# Fitting a nanobody to a mixed surface on carbonic anhydrase

How do you cover a greasy patch of protein when charged and polar groups lie right beside it? Burying hydrocarbon is usually favorable, but taking water away from a carboxylate or an amide has a cost unless the binder supplies a new partner. This site on a carbonic anhydrase from Alphaproteobacteria poses that problem, mixing leucines and valines with glutamates and glutamine across helices, strands and loops.

The target sequence: MDSYEELLEGYKIFRAEYLEKKYEAYRTWASKGQAPKVLIIGCSDSRVNPAILTHAGLGEIFVVNNVANIVPPYEKGESHHKSLGAAIQYAVNHIKVEHIIVMGHSGCGGIAALMAEKPEDRFDTGEDDYIADWVGILAPAREAVLENCDPEGDHEECLRLAEMEGALVSIQNLAGYPWVRQAVQDKTLTLHAWYFHVDSGELLSYRPEEGRFRRLCR

The starting binder, a 120-residue nanobody: QVQLVESGGGVVQPGRSLRLSCAASGFDFAFLDMGWYRQAPGKQRELVASIAPLGSLTNYADSVKGRFTISRDNSKNTMYLQMNSLKPEDTAVYYCATKLNIDGDWELYWGQGTQVTVSS

Folding the sequences together gives this model.
């Protein structure tokens, strides 16, 4: 059975389970609209699905995924990132989420592209290198890591540090959006950075008072 | 209102130590890159040290490496600069700073500064 057919079979299982076990909840969300309290900005990596990782049901989280879980700086006027800007604005102003989480993860291909130095180490070297332009938003994370980590001495540690600091750069950029900054100032919105270890399944959260990521217990 | 207030400057003899503090308010300190800059008389302002939200990630000017240590206590919204083995060439006004994108405009915010004078 090819992958497309396997996907269709998966939907049949979902439909049977949700129509049989969660019918009333499904009808309520369909008729009243969504009201999640949380936006998760995660990576498009197939191993780190926010709803699966949090055991979230329908209507429980609002999700945006992109390469390397990046939030670009806010751009006044015409934005080059209108899709993401619209998602953030909708989550904060219309849904009124109370939490935004930027979730990074180990083994991120976008961070590997960010940290690559030479043309032969990059994914794409052609005319329109969308990946390089996109991950370049995280240049501050690359710079900070390279001042503190020798990629020839410990390449894997440098990648892990860049994944974590990259998520924090995205949080910093997120705080620059006018409606996000206002909601944080009003104490109706809290920003979080998560870091998921793909190999071990451990989930870490940034602890501001310690200046580092620590394992979540529960 | 973004506010950065430096303290801890003074007059010291060469080889001595000082600890500068920067109290921050009006923004979410924990997620910001923070830095110390200095400006000696007749010179341009230069970066001395910076620290990322991931607090193990620091950067130092070559002239201060090994002598100065930057740190932060996010629970107190405070950044520090421990300055050891001070030299006369370290004499300057020291500023704490952060670069913020507020409503699409990148701006460098810094305080009034604190004077450090190293002389015999």
């Amino acid at each position: 059975m090819d992958s497309y057919e396997e996907l269709l079979e998966g939907y049949k299982i979902f439909r049977a389970e949700y129509l049989e076990k969660k019918y009333e909840a499904y009808r309520t969300w369909a008729s009243k609209g969504q009201a999640p309290k949380v936006l998760i900005i995660g990576c498009s990596d197939s191993r780190v699905n926010p709803a699966i990782l949090t055991h979230a049901g329908l209507g429980e989280i609002f999700v945006v995924n992109n390469v390397a879980n990046i939030v670009p700086p806010y751009e006044k006027g015409e934005s080059h990132h209108k899709s993401l800007g619209a998602a953030i604005q909708y989550a904060v102003n219309h849904i009124k989420v109370e939490h935004i989480i930027v979730m990074g993860h180990s083994g991120c291909g976008g961070i590997a592209a960010l940290m690559a130095e030479k043309p032969e180490d990059r994914f794409d070297t052609g005319e329109d290198d969308y990946i390089a332009d996109w991950v370049g938003i995280l240049a501050p994370a690359r710079e900070a890591v390279l001042e503190n980590c020798d990629p020839e001495g410990d390449h894997e540690e440098c990648l892990r540090l860049a994944e974590m600091e990259g998520a924090l750069v995205s949080i910093q950029n997120l705080a620059g959006y006018p409606w996000v900054r206002q909601a944080v100032q009003d104490k109706t919105l809290t920003l979080h950075a998560w870091y998921f270890h793909v190999d071990s399944g451990e989930l870490l959260s940034y602890r501001p008072e310690e200046g580092r990521f620590r394992r979540l217990c529960r | 209102q973004v506010q950065l207030v430096e303290s801890g400057g003074g007059v010291v003899q060469p080889g001595r130590s000082l600890r500068l503090s920067c109290a921050a308010s009006g923004f979410d300190f924990a997620f910001l890159d923070m830095g110390w800059y200095r400006q000696a008389p007749g010179k341009q302002r230069e970066l001395v040290a910076s620290i990322a939200p991931l607090g193990s990630l620091t950067n130092y000017a070559d002239s201060v490496k090994g002598r100065f240590t930057i740190s932060r206590d996010n629970s107190k919204n405070t950044m520090y600069l421990q300055m050891n083995s001070l030299k006369p060439e370290d004499t300057a006004v020291y500023y704490c700073a952060t670069k913020l994108n507020i409503d699409g405009d990148w701006e460098l915010y810094w305080g009034q500064g604190t004077q450090v004078t190293v002389s015999s």

Every structure here is modelled, and every effect on binding is a computational judgment of the predicted interface, not a measurement. Each step ranks a variant against the best design so far, called the template. Numbering runs sequentially along each chain, with no antibody scheme, and CDR1, CDR2 and CDR3 are the nanobody's binding loops.

## 1. Asp28→Leu

With Asp28→Leu in CDR1, the nanobody is predicted to bind more tightly. The aspartate has no steady partner, whereas leucine rests against the target's Val184, and the binder's Phe31 gains contact with target Pro208. A nonpolar side chain probably suits this spot because it can cover the valine without burying a charge. Leu28 joins the template.

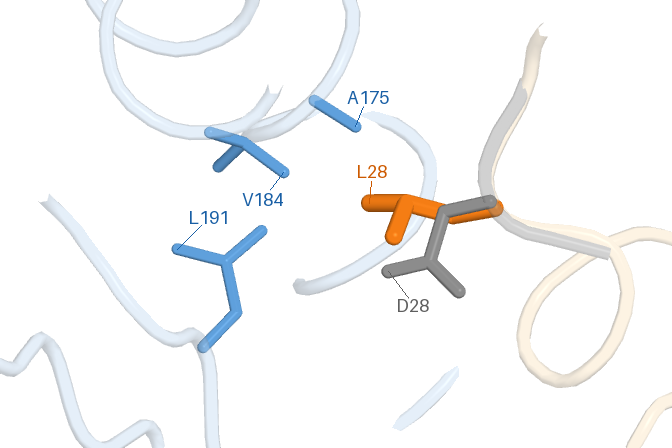
Asp28→Leu near target Ala175, Val184 and Leu191, with the old side chain in gray, the new one in orange and target residues in blue. In every panel, a dashed line is a polar contact in that particular model; some don't hold up in repeat predictions, and the text doesn't count them.

## 2. Leu54→Lys

Leu54→Lys, in CDR2, gives a variant predicted to bind far more weakly. Leucine nestles against the target's Glu165, Leu168 and Phe213 and makes a backbone hydrogen bond to Glu165. Lysine only grazes its surroundings, forming no salt bridge with that glutamate, and binder residues 53, 55 and 57 lose contacts too. Despite small gains elsewhere, a charge in this largely nonpolar spot appears to unsettle the loop. Leu54 stays.

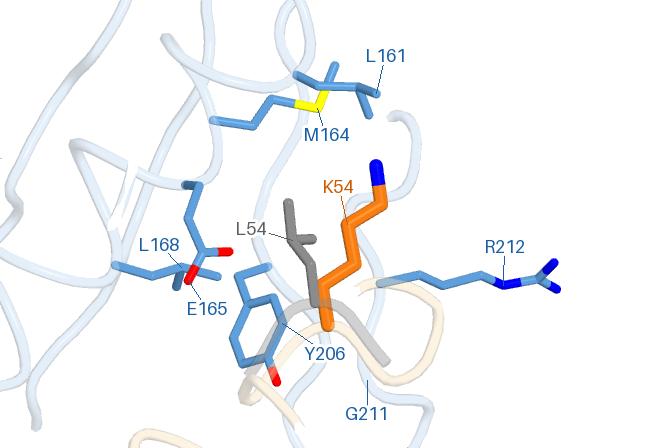
Leu54→Lys among target residues including Met164, Glu165, Leu168 and Tyr206.

## 3. Leu32→Thr

The CDR1 swap Leu32→Thr is predicted to make the nanobody bind more tightly. Both side chains merely brush the target's Gln172, so the contacts do not explain the gain. Thr32 is carried forward alongside Leu28.

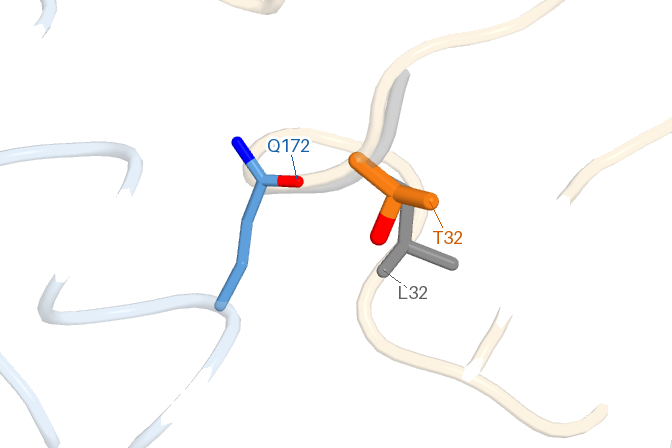
Leu32→Thr beside target Gln172.

## 4. Leu57→Ile

After Leu57→Ile in CDR2, the design is predicted to bind more weakly. Leucine lies across the target's helical residues Ala144, Val145, Asn148 and Glu165, and isoleucine keeps all but Val145. Nearby, binder Pro53 leaves target Leu168, and binder Leu54 loses its backbone hydrogen bond to Glu165. Since the isomers are similarly greasy, shape is the likely cause: isoleucine branches closer to the backbone and may seat the loop differently. The template keeps Leu57.

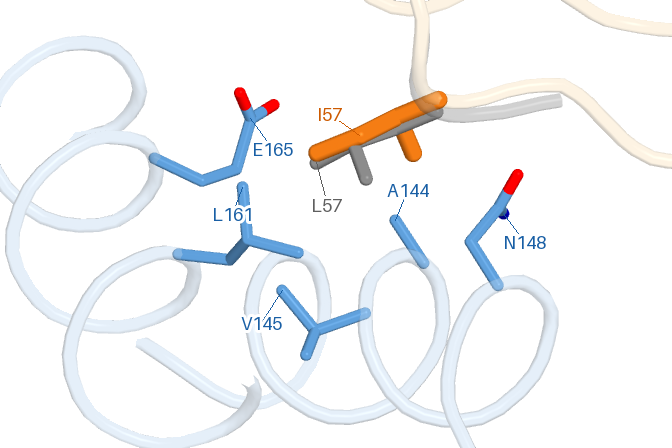
Leu57→Ile with target Ala144, Val145, Asn148, Leu161 and Glu165.

## 5. Phe31→Asp, Gly55→Asn, Ile102→Leu and Gly104→Lys

This step combines Phe31→Asp in CDR1, Gly55→Asn in CDR2, and Ile102→Leu and Gly104→Lys in CDR3, and the result is predicted to bind far more weakly. The variant cannot be placed reliably on the target, so its contacts are unknown.

In the template, Phe31 sits against the target's Leu168, Ile171, Tyr206 and Pro208. Gly55 hydrogen-bonds to target Gly211, Ile102 leans on target Arg181, and Gly104 makes only glancing contact. Putting a carboxylate in the aromatic ring's nonpolar surroundings is a plausible culprit, but no swap is tested alone. None is kept.

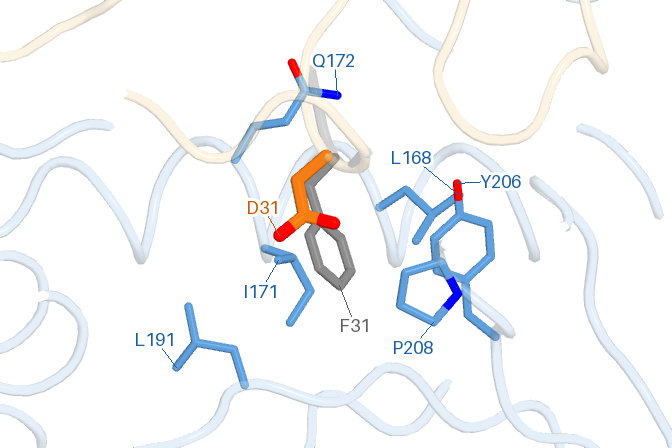
Phe31→Asp, with the variant laid onto the template's pose, near target Leu168, Ile171, Gln172, Leu191, Tyr206 and Pro208.

## 6. Thr32→Val

Thr32→Val in CDR1 leaves predicted binding about the same. Valine has a methyl where threonine has a hydroxyl, and it settles more closely against the target's Gln172. The hydroxyl therefore seems dispensable. What both residues may offer over the earlier leucine is a compact shape that branches near the backbone. Thr32 remains.

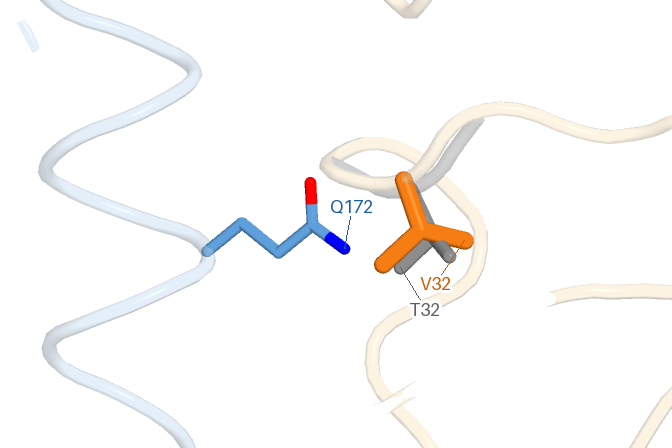
Thr32→Val next to target Gln172.

## 7. Gly55→Pro

The CDR2 variant Gly55→Pro is predicted to bind about as tightly as the template. Glycine forms a backbone-to-backbone hydrogen bond with Gly211 in a target strand. Proline, which has no amide hydrogen to donate, loses that bond and rests against Gly211 instead. The new packing may offset the loss, and the template retains glycine.

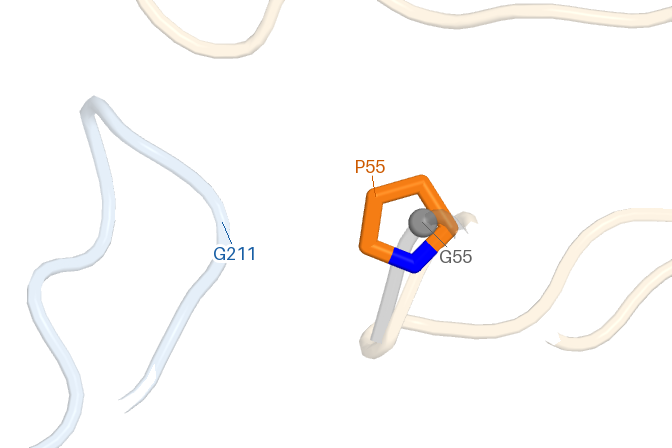
Gly55→Pro opposite target Gly211.

## 8. Asn101→Asp

With Asn101→Asp in CDR3, the nanobody is predicted to bind more weakly. The contacts give no clear reason: the hydrogen bond to the backbone of target Tyr74 survives, Asp101 adds contact with target Gly176, and binder Asp33 gains a backbone hydrogen bond to target Gln172. Possibly the carboxylate costs more to remove from water than the neutral amide does. Asn101 stays.

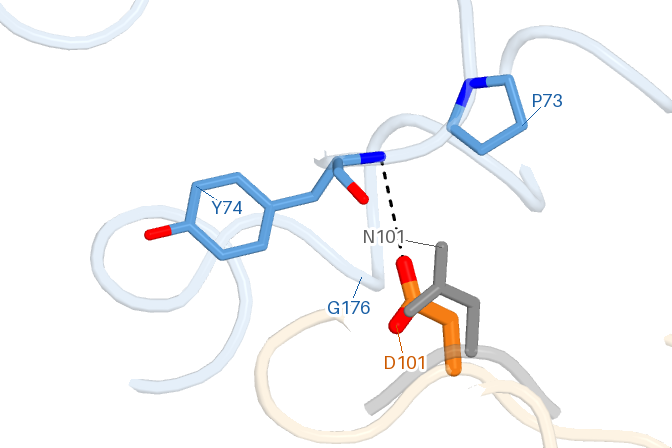
Asn101→Asp with target Pro73, Tyr74 and Gly176.

## 9. Pro53→Ser, Leu57→Ser, Thr58→Glu and Gly104→Trp

A variant carrying Pro53→Ser, Leu57→Ser and Thr58→Glu in CDR2, plus Gly104→Trp in CDR3, is predicted to bind far more weakly. No trustworthy arrangement of the complex emerges.

In the template, Pro53 touches target Leu168, Leu57 covers the patch around target Ala144, Thr58 makes a backbone hydrogen bond to target Asn148, and Gly104 skims target Tyr74 and Lys76. The serines remove nonpolar surface that probably helps seat CDR2, although the added charge or the bulky tryptophan could also contribute. The template is unchanged.

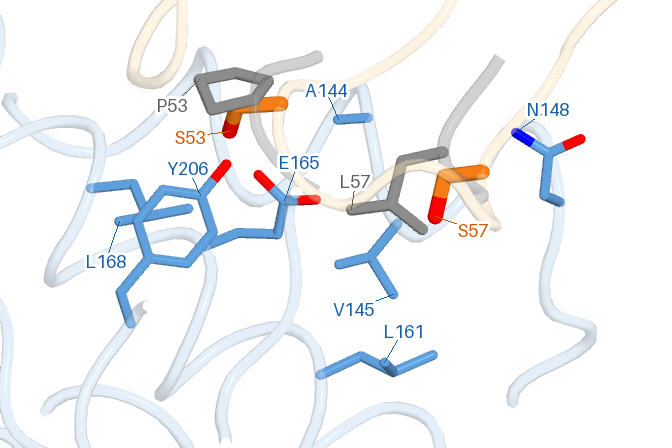
Pro53→Ser and Leu57→Ser with target residues including Ala144, Val145, Asn148, Glu165 and Leu168.

## 10. Ser56→Gln

Predicted binding hardly moves with Ser56→Gln in CDR2. Serine lightly touches the target's Asn148, and the longer glutamine also reaches Leu161 without engaging either firmly. This side chain seems to contribute little, and Ser56 is retained.

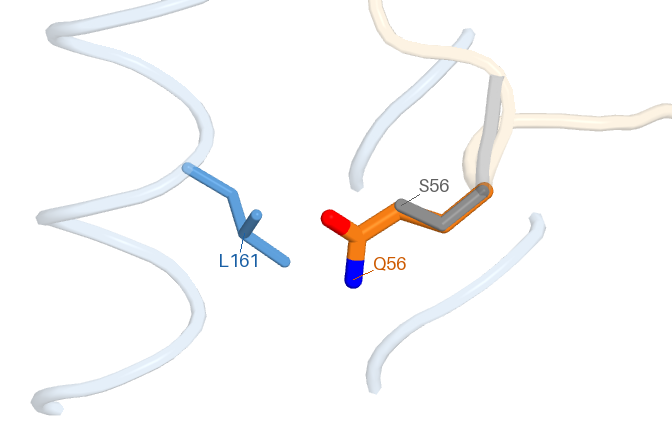
Ser56→Gln near target Leu161.

## 11. Ser56→Arg

Ser56→Arg, at the same position, is predicted to bind about as well as the template. Arginine replaces serine's faint contact with a salt bridge to target Glu157 and packing against target Leu161, while binder Phe31 loses its backbone hydrogen bond to target Gln172. Surface salt bridges often yield little because water already serves both charges well, which may be the case here. Serine stays.

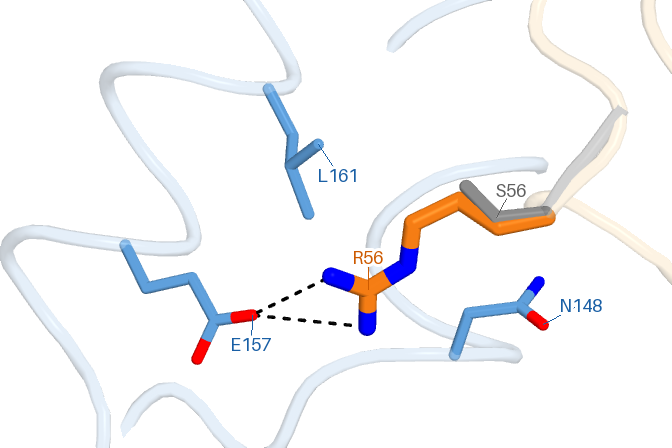
Ser56→Arg with target Asn148, Glu157 and Leu161.

## 12. Leu54→Phe

After the CDR2 swap Leu54→Phe, the design is predicted to bind more weakly. In this template, leucine fits among the target's Met164, Glu165, Leu168 and Phe213. Phenylalanine instead meets Leu161, Met164 and Arg212 and gives up the backbone hydrogen bond to Glu165. Binder Pro53 also parts from target Leu168, and binder Phe31 loses its bond to target Gln172.

Taken with the larger penalty for lysine, this suggests a spot that prefers hydrocarbon but accommodates a rigid ring poorly. Leu54 is kept.

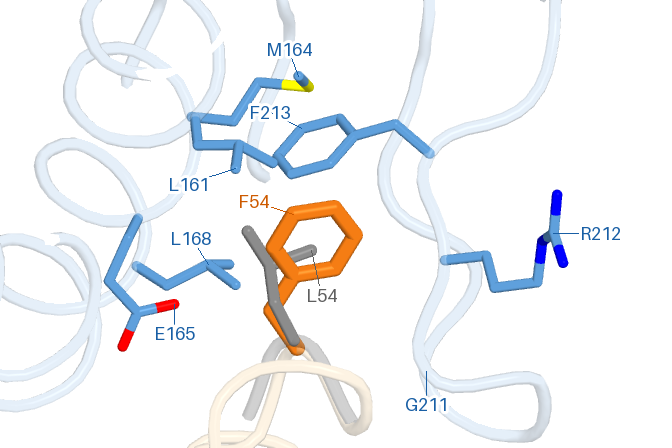
Leu54→Phe among target residues including Leu161, Met164, Leu168, Arg212 and Phe213.

## 13. Leu28→Asp

Leu28→Asp returns this CDR1 position to its starting residue, and the variant is predicted to bind far more weakly. Contact with target Val184 disappears, as does the backbone hydrogen bond between binder Phe31 and target Gln172. This agrees with step 1, now with Thr32 present, and supports the inference that covering the valine matters. Leu28 remains.

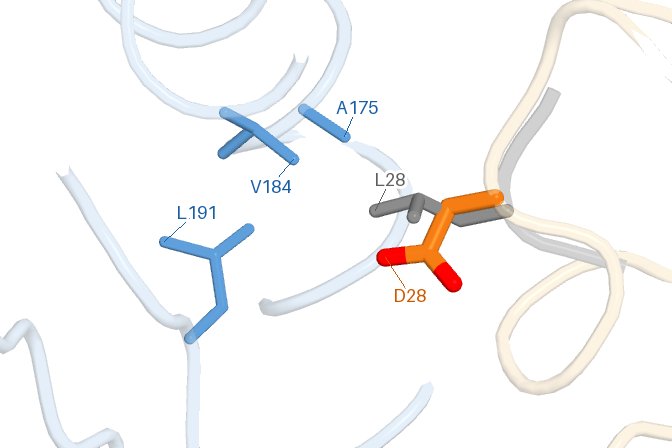
Leu28→Asp near target Ala175, Val184 and Leu191.

## 14. Asp103→Gly

Asp103→Gly in CDR3 makes no appreciable difference to predicted binding. Aspartate lies against the target's Pro178 and forms a salt bridge with its Arg181, whereas glycine only skims target Tyr74 and Lys76. As in step 11, an attractive-looking ion pair appears to bring little net benefit. The template keeps Asp103.

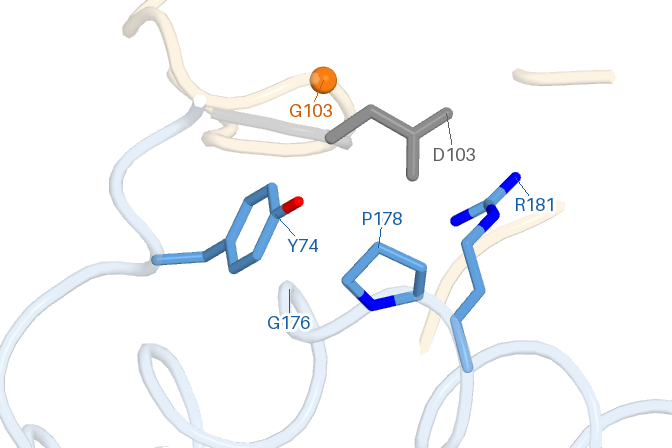
Asp103→Gly with target Tyr74, Gly176, Pro178 and Arg181.

## 15. Leu57→His

With Leu57→His in CDR2, the nanobody is predicted to bind far more weakly. Histidine hydrogen-bonds to the target's Glu165 and reaches its Leu161, but abandons Ala144 and Val145. Although binder Leu54 gains contact with target Tyr206, binder Leu28, Phe31 and Pro53 lose interactions with target Val184, Gln172 and Leu168, respectively. The polar ring may shift the nanobody enough to disturb even CDR1. Leu57 stays.

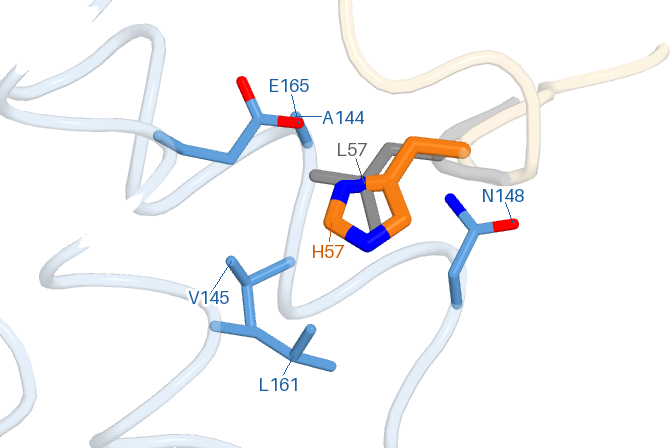
Leu57→His with target Ala144, Val145, Asn148, Leu161 and Glu165.

## 16. Asp33→Arg, Pro53→Met, Trp106→Pro and Glu107→Asn

Together, Asp33→Arg in CDR1, Pro53→Met in CDR2, and Trp106→Pro and Glu107→Asn in CDR3 give a design that is predicted to bind more tightly.

Asp33 holds a negative charge close to the target's Glu165. Arginine removes that pairing of like charges, rests on target Pro140 and hydrogen-bonds to target Gln172. Met53 preserves proline's contacts with target Leu168 and Tyr206, spreads onto Glu165, Val169 and Gln172, and adds a backbone hydrogen bond to Glu165. Pro106 gives up tryptophan's contact with target Pro73, and position 107 has no steady partner before or after. Binder Phe31 also loses its bond to Gln172, and binder Leu57 its contact with target Val145.

Relieved repulsion and fuller packing plausibly outweigh these losses, but the credit cannot be assigned to any one swap. All four enter the template.

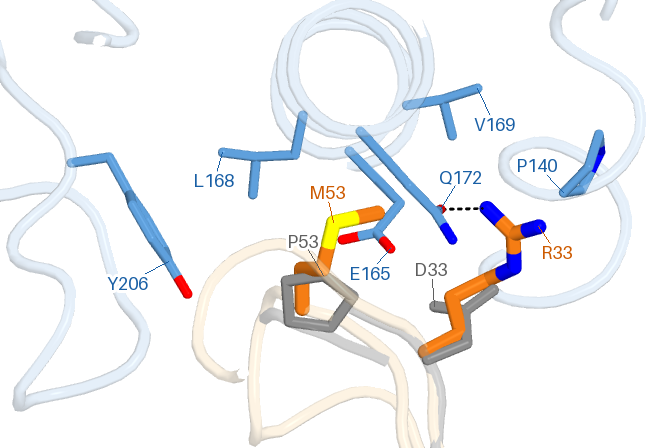
Pro53→Met and Asp33→Arg with target Pro140, Glu165, Leu168, Val169, Gln172 and Tyr206.

## What this target wants from a binder

The best design of the series comes from step 16: QVQLVESGGGVVQPGRSLRLSCAASGFLFAFTRMGWYRQAPGKQRELVASIAMLGSLTNYADSVKGRFTISRDNSKNTMYLQMNSLKPEDTAVYYCATKLNIDGDPNLYWGQGTQVTVSS

It carries Asp28→Leu, Leu32→Thr, Asp33→Arg, Pro53→Met, Trp106→Pro and Glu107→Asn. It is predicted to bind far more tightly than the start, and its interface is modelled with confidence.

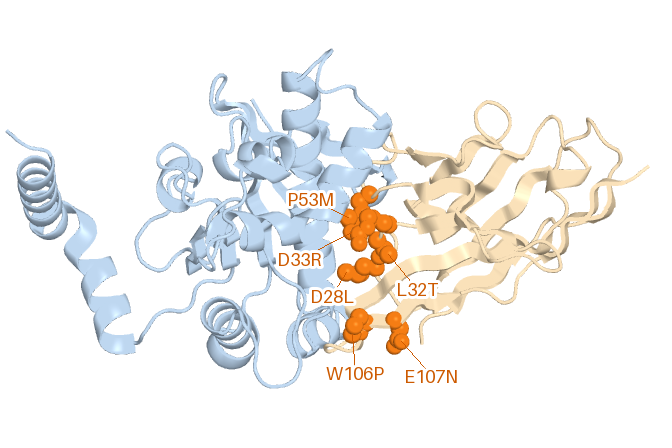
The whole final complex, with the target in pale blue, the binder in pale orange and side chains that differ from the start as orange spheres.

The predictions favor well-fitted nonpolar side chains in CDR1 and CDR2. The clearest cases are the binder's leucines: Leu28 on target Val184, Leu54 among target Met164, Leu168 and Phe213, and Leu57 against target Ala144 and Asn148. Binder Phe31 and Met53 extend that coverage around target Leu168, and Arg33 replaces an acid near target Glu165, though the evidence for these three comes only from combined swaps.

Elsewhere on the binder, the predictions prefer a compact threonine or valine at 32 and a neutral amide at 101. Positions 55, 56 and 103 tolerate the swaps tried, even when a salt bridge is made or broken.

The changes to avoid, by the same predictions, are aspartate at 28 or 101, a positive charge or aromatic ring at 54, and a polar ring or earlier branching at 57. On this surface, a new hydrogen bond appears to be a poor trade for a nonpolar side chain that already fits.